# Shaping an antibody Fv against a glutaredoxin domain

The target was a glutaredoxin domain-containing protein from Planococcus antarcticus.

Target sequence: MKISVYTQTGCGPCKLFKMWLRVEEILYEEKNISENKDYLEEFLAFKAKGVPFTLIEEEGHQTQYVGATSTLKNELRRRKEAKQPKL

Starting Fv, numbered sequentially along each chain: VH: EVQLVESGGGLVQPGGSLRLSCAASGFDYEVSFSHWVRQAPGKGLEWIGEIDPDEGKTNVHEKFKDRFTISVDKAKNSAYLQMNSLRAEDTAVYYCTRNYWGFDTPEESEVWGQGTLVTVSS VL: DIQLTQSPSSLSASVGDRVTITCRASESIYGDISGYLQWYQQKPGKAPKLLIYAASSLQSGVPSRFSGSGSGTDFTLTISSLQPEDFATYYCQQSFLLSTFGQGTKLEIK

Structure prediction before any mutation:
């Protein structure tokens, strides 16, 4: 499972979501569109309405989320638990 | 409750320098970006730049980059605007603000100071 | 930079009137900036107050007579029934990559 989060500098919701991801120990790649023209071009191609914008890629399937919604957070927790079988 | 208090404004001669301070009090654990915005008398709002208080990363509008620097002192819970080579057109009220300018702005995150006046005059 | 142009620059209206203020962004290459567009109210001697974020979302504590609409590069603030306390200057603001403000619209109540 590969998680990419598109962000920009000055985005408070992006900052809060990154903090949440760290607390939940969810691995992700940050793609800051303010700092990298290639990330900006990728982001614009999705026609997403805002940041943070999250891309989840798993088993050849891609799912997109706009914003750090409770739906996204619940889905990330569910996928994390599915990858951490009972010990 | 978070409050912001600007200070350091006053009268300064052209070519002079001035450092504005933005002290935060009533700090909550959720940290947003600190921004500086100015307003010349009778004119509109103009964004100067921003800083992440935790990471120290800055973004200053190209118009100001060569003269203005934004910094933070986490121990004093304060942000600063260093202004150099001041000109008459820099006369304005300077606001600091703490907000979440982005797609989902949290309800209780936006705070503005009351502003500090900078007058650049001979 | 995305430049924001507001119309009109000033207007006068009566209590109870419907008021519309527009904001147009200069850059269309970034597509729809509605997710980054805010409206502010500023009264004389006071700091600005957030009314609308993301083009159409009403900030908590703001009266429902305020509404925002638009997409792409064209946005509108509407006050459905003007009240005496709505005398102020209104600014649109965008936060994509960096921030800019419109030049403002002064609303006088007669």
């Amino acid at each position: 499972m590969k998680i990419s989060v598109y962000t920009q500098t000055g985005c408070g919701p992006c900052k809060l979501f990154k903090m949440w991801l760290r607390v939940e120990e969810i691995l992700y790649e940050e793609k800051n569109i303010s700092e990298n023209k290639d990330y900006l071009e990728e982001f614009l191609a999705f026609k997403a309405k805002g940041v943070p914008f999250t891309l989840i890629e798993e088993e050849g399937h891609q799912t997109q989320y706009v914003g750090a919604t409770s739906t996204l957070k619940n889905e990330l927790r569910r996928r994390k638990e599915a990858k951490q079988p009972k010990l | 409750e978070v409050q912001l208090v600007e200070s350091g404004g006053g009268l300064v001669q052209p070519g002079g320098s001035l450092r504005l301070s933005c002290a935060a009090s009533g700090f909550d654990y959720e940290v947003s970006f600190s921004h500086w915005v100015r307003q010349a008398p009778g004119k509109g709002l103009e964004w100067i730049g921003e800083i992440d208080p935790d990471e120290g990363k800055t973004n200053v509008h190209e118009k100001f980059k060569d003269r203005f620097t934004i910094s933070v002192d986490k121990a004093k819970n304060s942000a600063y605007l260093q202004m150099n080579s001041l000109r008459a057109e820099d006369t304005a009220v300077y606001y600091c603000t703490r907000n979440y300018w982005g797609f989902d702005t949290p309800e209780e995150s936006e705070v503005w100071g009351q502003g500090t006046l900078v007058t650049v005059s001979s | 930079d995305i430049q924001l142009t507001q119309s009109p620059s000033s207007l006068s209206a009566s209590v109870g009137d419907r008021v519309t203020i527009t904001c147009r962004a200069s850059e269309s290459i970034y597509g729809d900036i509605s997710g980054y567009l805010q409206w502010y109210q500023q009264k004389p001697g006071k700091a600005p107050k957030l009314l609308i974020y993301a083009a159409s979302s009403l900030q908590s504590g703001v009266p429902s007579r305020f509404s925002g609409s638009g997409s792409g590069t064209d946005f509108t603030l509407t006050i459905s029934s003007l009240q005496p306390e709505d005398f102020a200057t209104y600014y649109c603001q965008q936060s994509f990559l960096l921030s800019t403000f419109g030049q403002g619209t002064k609303l006088e109540i007669k």

All structures, and all judgments of whether binding rose, fell or held, were computed rather than measured.

## The heavy-chain face and its light-chain neighbours

The first variant was heavy-chain F33->A/E50->Y/Y100->F. F33 lay against target T9, G10 and C11, E50 grazed T9 and G10, and Y100 covered G12 and L16. When these swaps were introduced, predicted binding was essentially unchanged, and they were not kept. A33 held only target G10 and F100 made faint contact, but Y50 settled onto target T9 and G10, perhaps compensating for the lost ring.

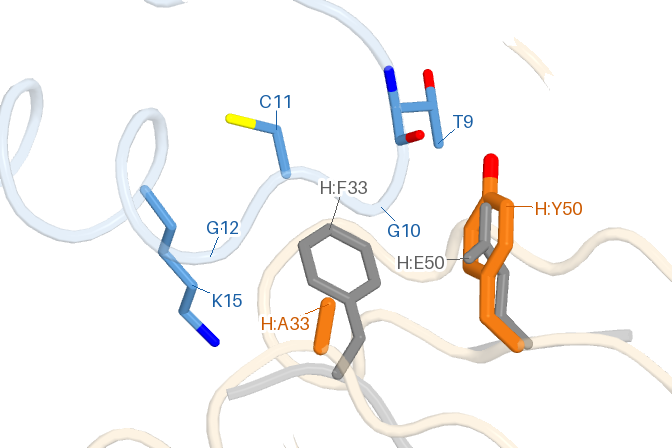
Heavy-chain F33->A/E50->Y near target T9, G10 and C11, with old side chains gray, new ones orange and target residues blue. The close-ups each come from a single predicted structure, whose polar contacts are dashed; the text follows the consensus of the predictions, so the two can differ.

Heavy-chain F33->W/light-chain L97->G changed that same ring and a leucine that touched target I33 and L40 and hydrogen-bonded through its backbone to Q8. Applied to this binder, the pair yielded far looser predicted binding. No reliable pose emerged, so crowding by tryptophan and excess flexibility from glycine remained guesses.

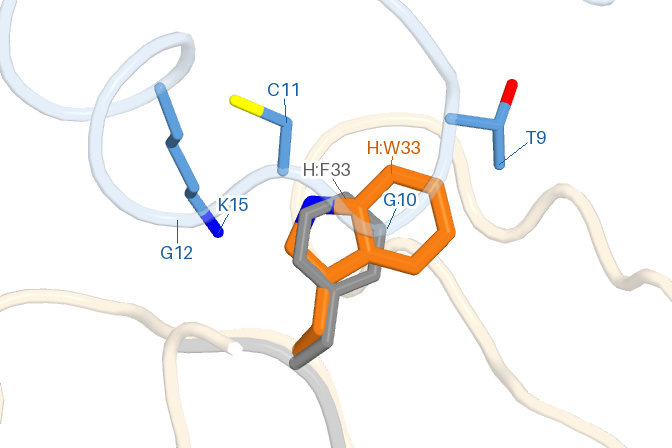
Heavy-chain F33->W, laid onto the earlier pose, near target T9, G10 and C11.

Heavy-chain F103->W/light-chain F96->L replaced rings resting on target V66 and on target I33 and F43, respectively. Computationally, this variant bound much less favorably than the starting design. Its placement was uncertain, and neither swap could be singled out.

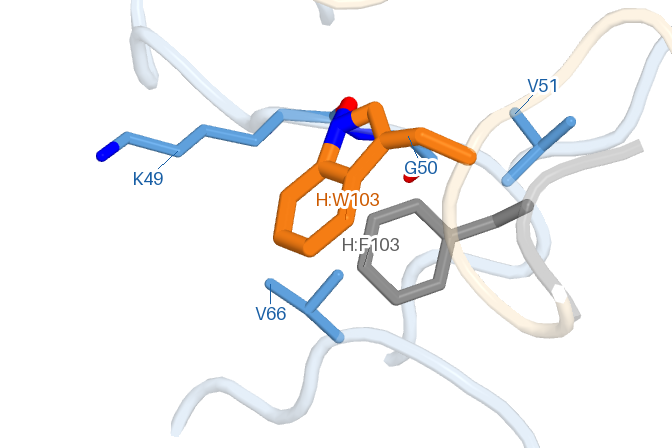
Heavy-chain F103->W near target V51 and V66.

## Loop positions around the contact surface

Heavy-chain N99->T/light-chain I33->L altered two residues without steady target contact. By the model's reckoning, this was a stronger binder, and it became the best design so far. Neither new residue engaged the target, but the pose shifted: heavy-chain N59 reached target T9, and heavy-chain W101 reached G12 and P13. The benefit was probably indirect, through loop shape.

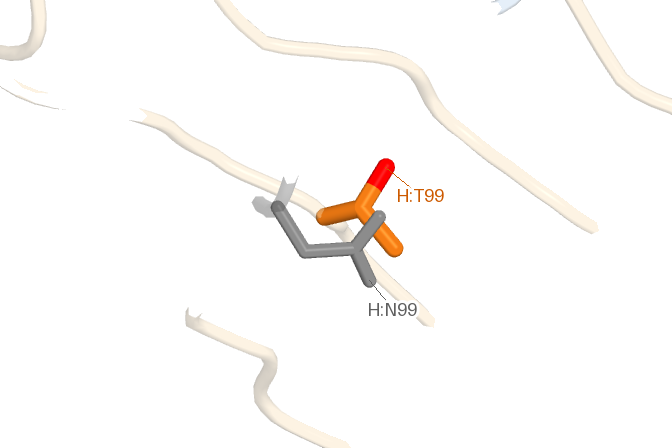
Heavy-chain N99->T, with no target residue close enough to draw.

Heavy-chain P53->I/light-chain G31->F/L98->Y also changed residues that had no lasting contact. When these entered the best design so far, predicted binding improved, and all were carried forward. Light-chain F31 lay against target K47 and A48, while heavy-chain E55 gained a salt bridge to target K15. A ring filling space left by glycine plausibly helped, though its contribution was not isolated.

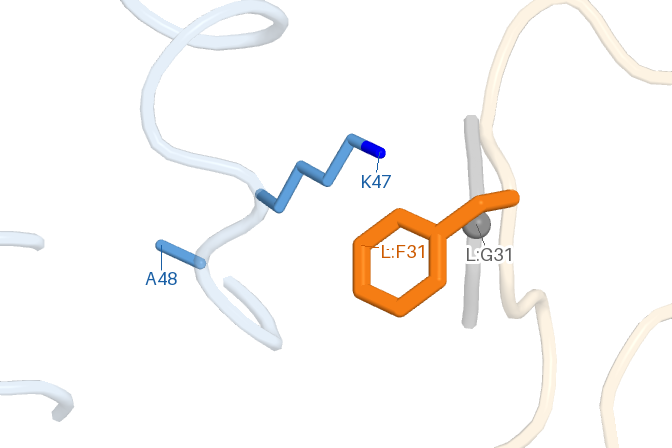
Light-chain G31->F beside target K47 and A48.

## Around target Q8 and K15

Next came heavy-chain F33->P/K57->R/W101->Q. F33 touched target G10, C11 and K15; K57 touched T9 and formed a salt bridge with E35; W101 covered G12, P13 and L16. These swaps yielded a far looser binder in the prediction. The pose moved, P33 lost contact, and Q101 made a backbone hydrogen bond to target Q8. R57 paired with target E30 and E35 but approached the like-charged K18. The new polar contacts apparently could not replace two aromatic surfaces.

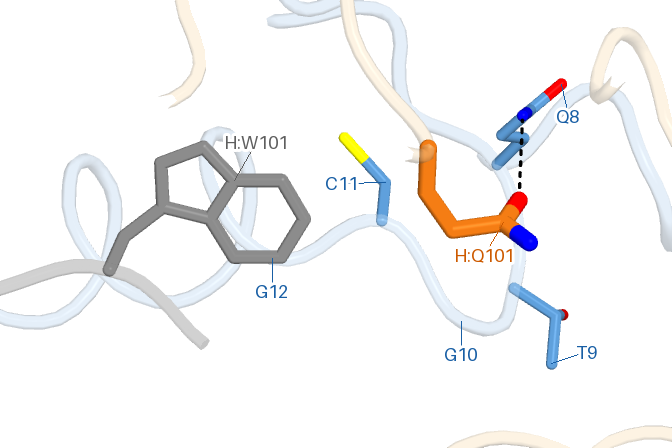
Heavy-chain W101->Q near target Q8 through G12, with the old binder laid onto the new pose.

Heavy-chain V31->M/light-chain L97->F enlarged the side chains against target K15 and L16, and target I33 and L40, respectively. Computationally, this binder fared far worse than the best design so far. M31 added target M19 and F97 added target S34, while heavy-chain W101 lost target L16. The contacts did not explain so large a drop, although the added bulk may have strained the fit.

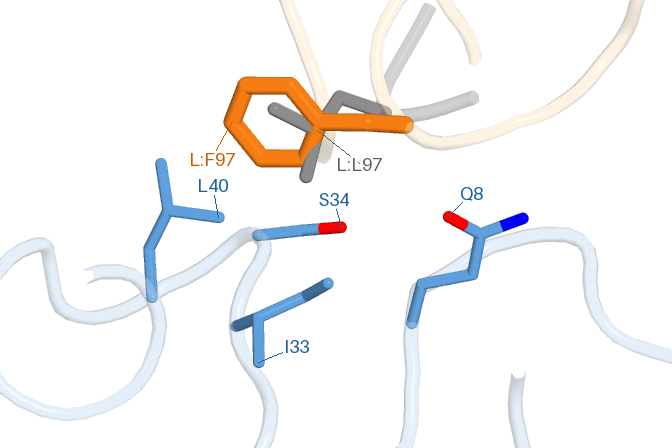
Light-chain L97->F beside target Q8, I33, S34 and L40.

Heavy-chain E55->D/G102->D changed a salt-bridge partner of target K15 and a glycine that skimmed target L16. By the model's reckoning, the variant was about as good as the best design so far, which stayed in place. D55 retained the bridge and D102 remained peripheral, suggesting that charge mattered more than length at position 55.

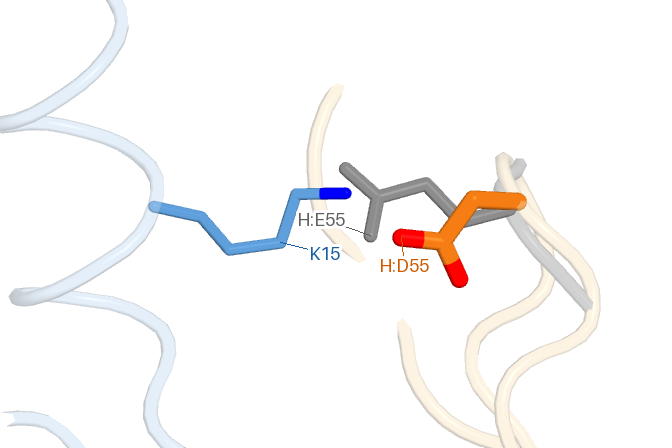
Heavy-chain E55->D beside target K15.

## The K49 to V51 loop and the K15 helix

Heavy-chain G102->S/light-chain Y36->D changed that glycine again, plus a tyrosine that rested on target G50 and hydrogen-bonded to the V51 backbone. With these swaps introduced, predicted binding weakened. S102 stayed marginal, and D36 only brushed target Q8. Since position 102 had tolerated aspartate, the likelier cause was losing tyrosine's ring and long-reaching hydroxyl.

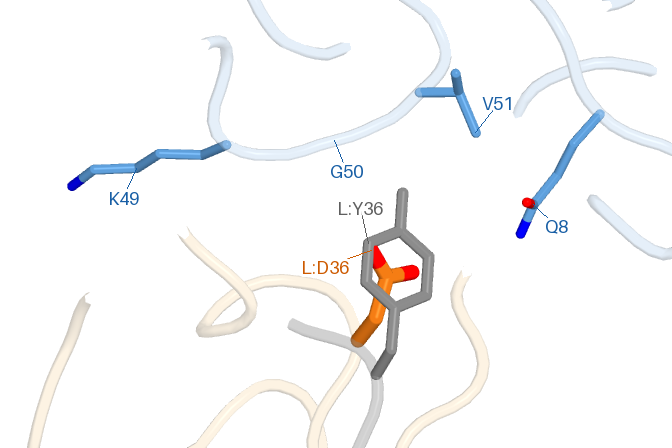
Light-chain Y36->D near target Q8, G50 and V51.

Heavy-chain V31->P/light-chain F31->S/Y36->K replaced the valine on target K15 and L16, the ring on K47 and A48, and the same tyrosine. Together they yielded much looser modelled binding. P31 kept only target K15, while S31 and K36 made glancing contacts. Lost packing on both sides of the site probably added up.

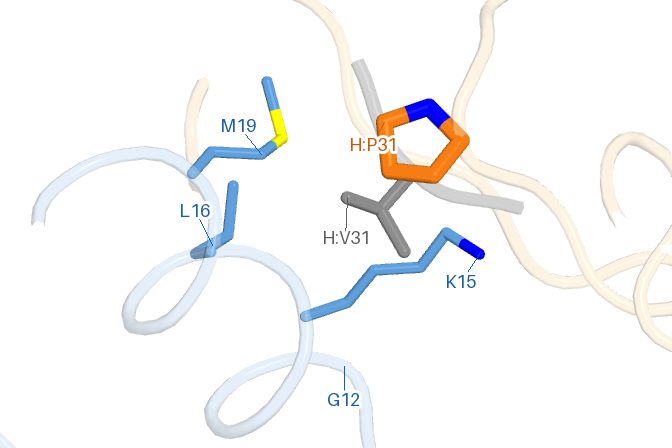
Heavy-chain V31->P near target K15 and L16.

Heavy-chain V31->L/K57->S/light-chain Y30->H involved that valine, the lysine paired with target E35, and a tyrosine that touched target F43 and L44 and hydrogen-bonded to the backbone of A48, K49 and G50. Computationally, the variant bound less favorably than the best design so far. L31 traded target L16 for M19, S57 lost the salt bridge, and H30 held only target K49. Any of these losses could have contributed.

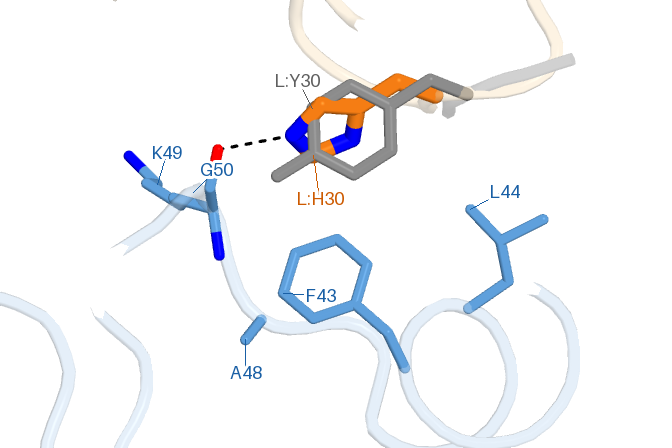
Light-chain Y30->H near target F43, L44 and A48 through G50.

## Backbone bonds and charged partners

In heavy-chain F33->L/D52->E/light-chain S95->I, the old residues supplied packing on target G10, C11 and K15, a salt bridge to K15, and a backbone hydrogen bond to Q8, respectively. By the model's reckoning, this was a far weaker binder. E52 kept the bridge, but L33 and I95 lost steady contact as the pose shifted. Branched isoleucine may have displaced the backbone from target Q8.

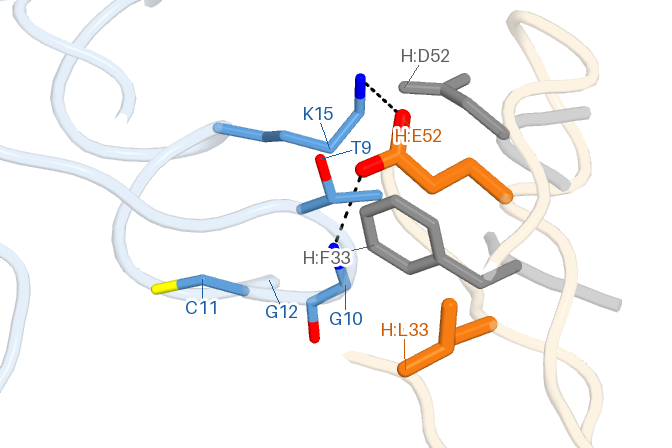
Heavy-chain F33->L/D52->E near target G10, C11 and K15.

Heavy-chain S32->A/light-chain L97->A changed a serine without steady contact and the leucine on target Q8, I33 and L40. When these were introduced, predicted binding improved, making this the best design so far. A32 made no steady contact. A97 gave up target L40, kept I33 and the Q8 bond, and added a backbone hydrogen bond to S34. Alanine may have allowed a closer approach without glycine's floppiness, although S32->A could share the credit.

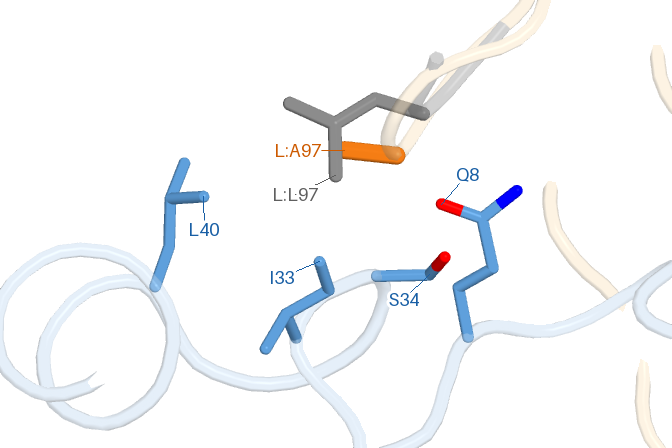
Light-chain L97->A beside target Q8, I33, S34 and L40.

Heavy-chain V31->I/D54->P altered the valine on target K15 and L16 and an aspartate that by now only grazed K15. Applied to this binder, they yielded far looser predicted binding. No dependable pose was found; proline might have distorted its loop, or isoleucine crowded the target helix.

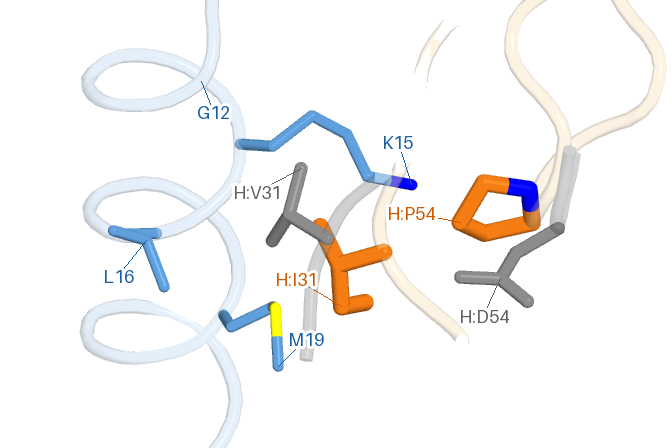
Heavy-chain V31->I/D54->P, laid onto the earlier pose, near target K15 and L16.

## Target E35 and the F43 patch

Heavy-chain K57->Y/N59->T/light-chain Y36->L replaced a lysine now paired with target E30 and E35, an asparagine on T9, and the tyrosine on G50 and V51. Computationally, this binder compared very unfavorably with the best design so far. Y57 rested on target T9, while T59 and L36 hardly made contact. Losing the salt bridges and the V51 hydrogen bond together was a likely cause.

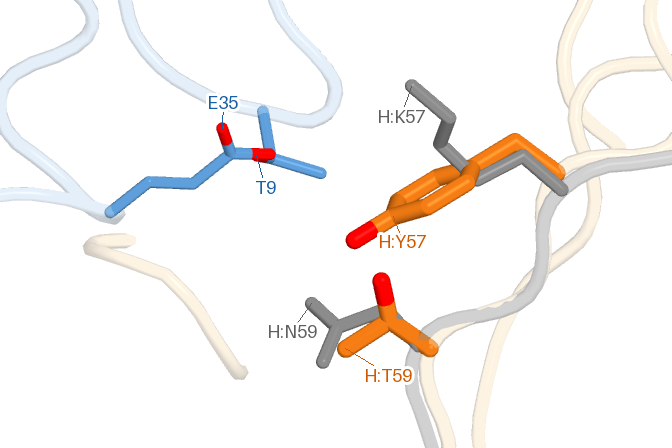
Heavy-chain K57->Y/N59->T near target T9 and E35, with the old binder laid onto the new pose.

Heavy-chain D54->S/light-chain F96->E changed the aspartate at the edge of target K15 and the ring nestled among target I33, L40, F43 and L44. By the model's reckoning, the variant was far weaker. It had no trustworthy pose, but burying a charge in that hydrophobic patch would probably be costly.

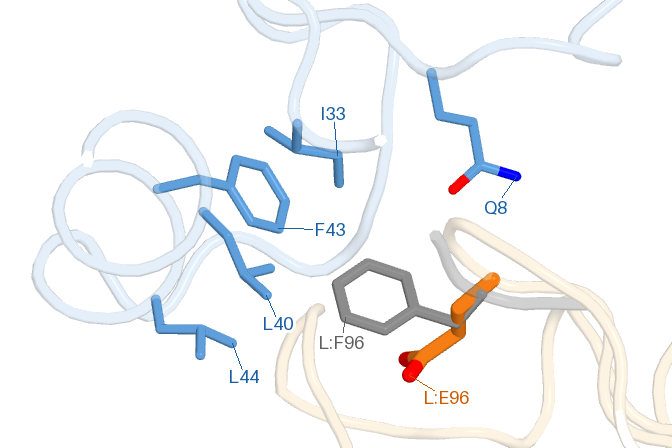
Light-chain F96->E, laid onto the earlier pose, near target I33, L40, F43 and L44.

## What this target wants from a binder

The best design overall carried heavy-chain S32->A/P53->I/N99->T and light-chain G31->F/I33->L/L97->A/L98->Y. It was predicted to bind far better than the start, with a confidently modelled interface.

Final sequence: VH: EVQLVESGGGLVQPGGSLRLSCAASGFDYEVAFSHWVRQAPGKGLEWIGEIDIDEGKTNVHEKFKDRFTISVDKAKNSAYLQMNSLRAEDTAVYYCTRTYWGFDTPEESEVWGQGTLVTVSS VL: DIQLTQSPSSLSASVGDRVTITCRASESIYFDLSGYLQWYQQKPGKAPKLLIYAASSLQSGVPSRFSGSGSGTDFTLTISSLQPEDFATYYCQQSFAYSTFGQGTKLEIK

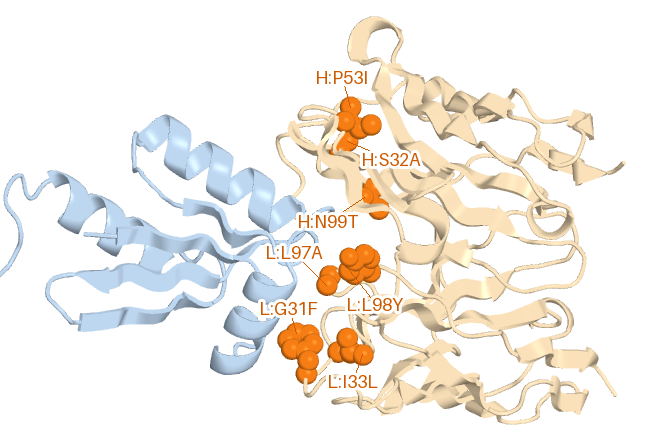
The final complex, with the target pale blue, the binder pale orange and side chains that differ from the start as orange spheres.

The predictions favored aromatic side chains at light-chain F96, on the target's I33, L40, F43 and L44 patch; light-chain F31, finally on target F43, L44 and K49; and light-chain Y36, whose hydroxyl could reach the target V51 backbone. Heavy-chain F33 and W101 covered target G10 through P13, although F33->A was tolerated alongside E50->Y/Y100->F.

They also favored acidic residues at heavy-chain 52 and 55 facing target K15, and lysine at heavy-chain 57 facing target E30 and E35. Small residues suited light-chain 95 and 97, where the backbone bonded to target Q8 and, from 97, to S34.

The models argued against extra bulk at light-chain 95 or 97, charge at light-chain 96, and replacing light-chain Y36 or heavy-chain V31 or D54. Because swaps always came in groups, these preferences remained inferences about individual positions.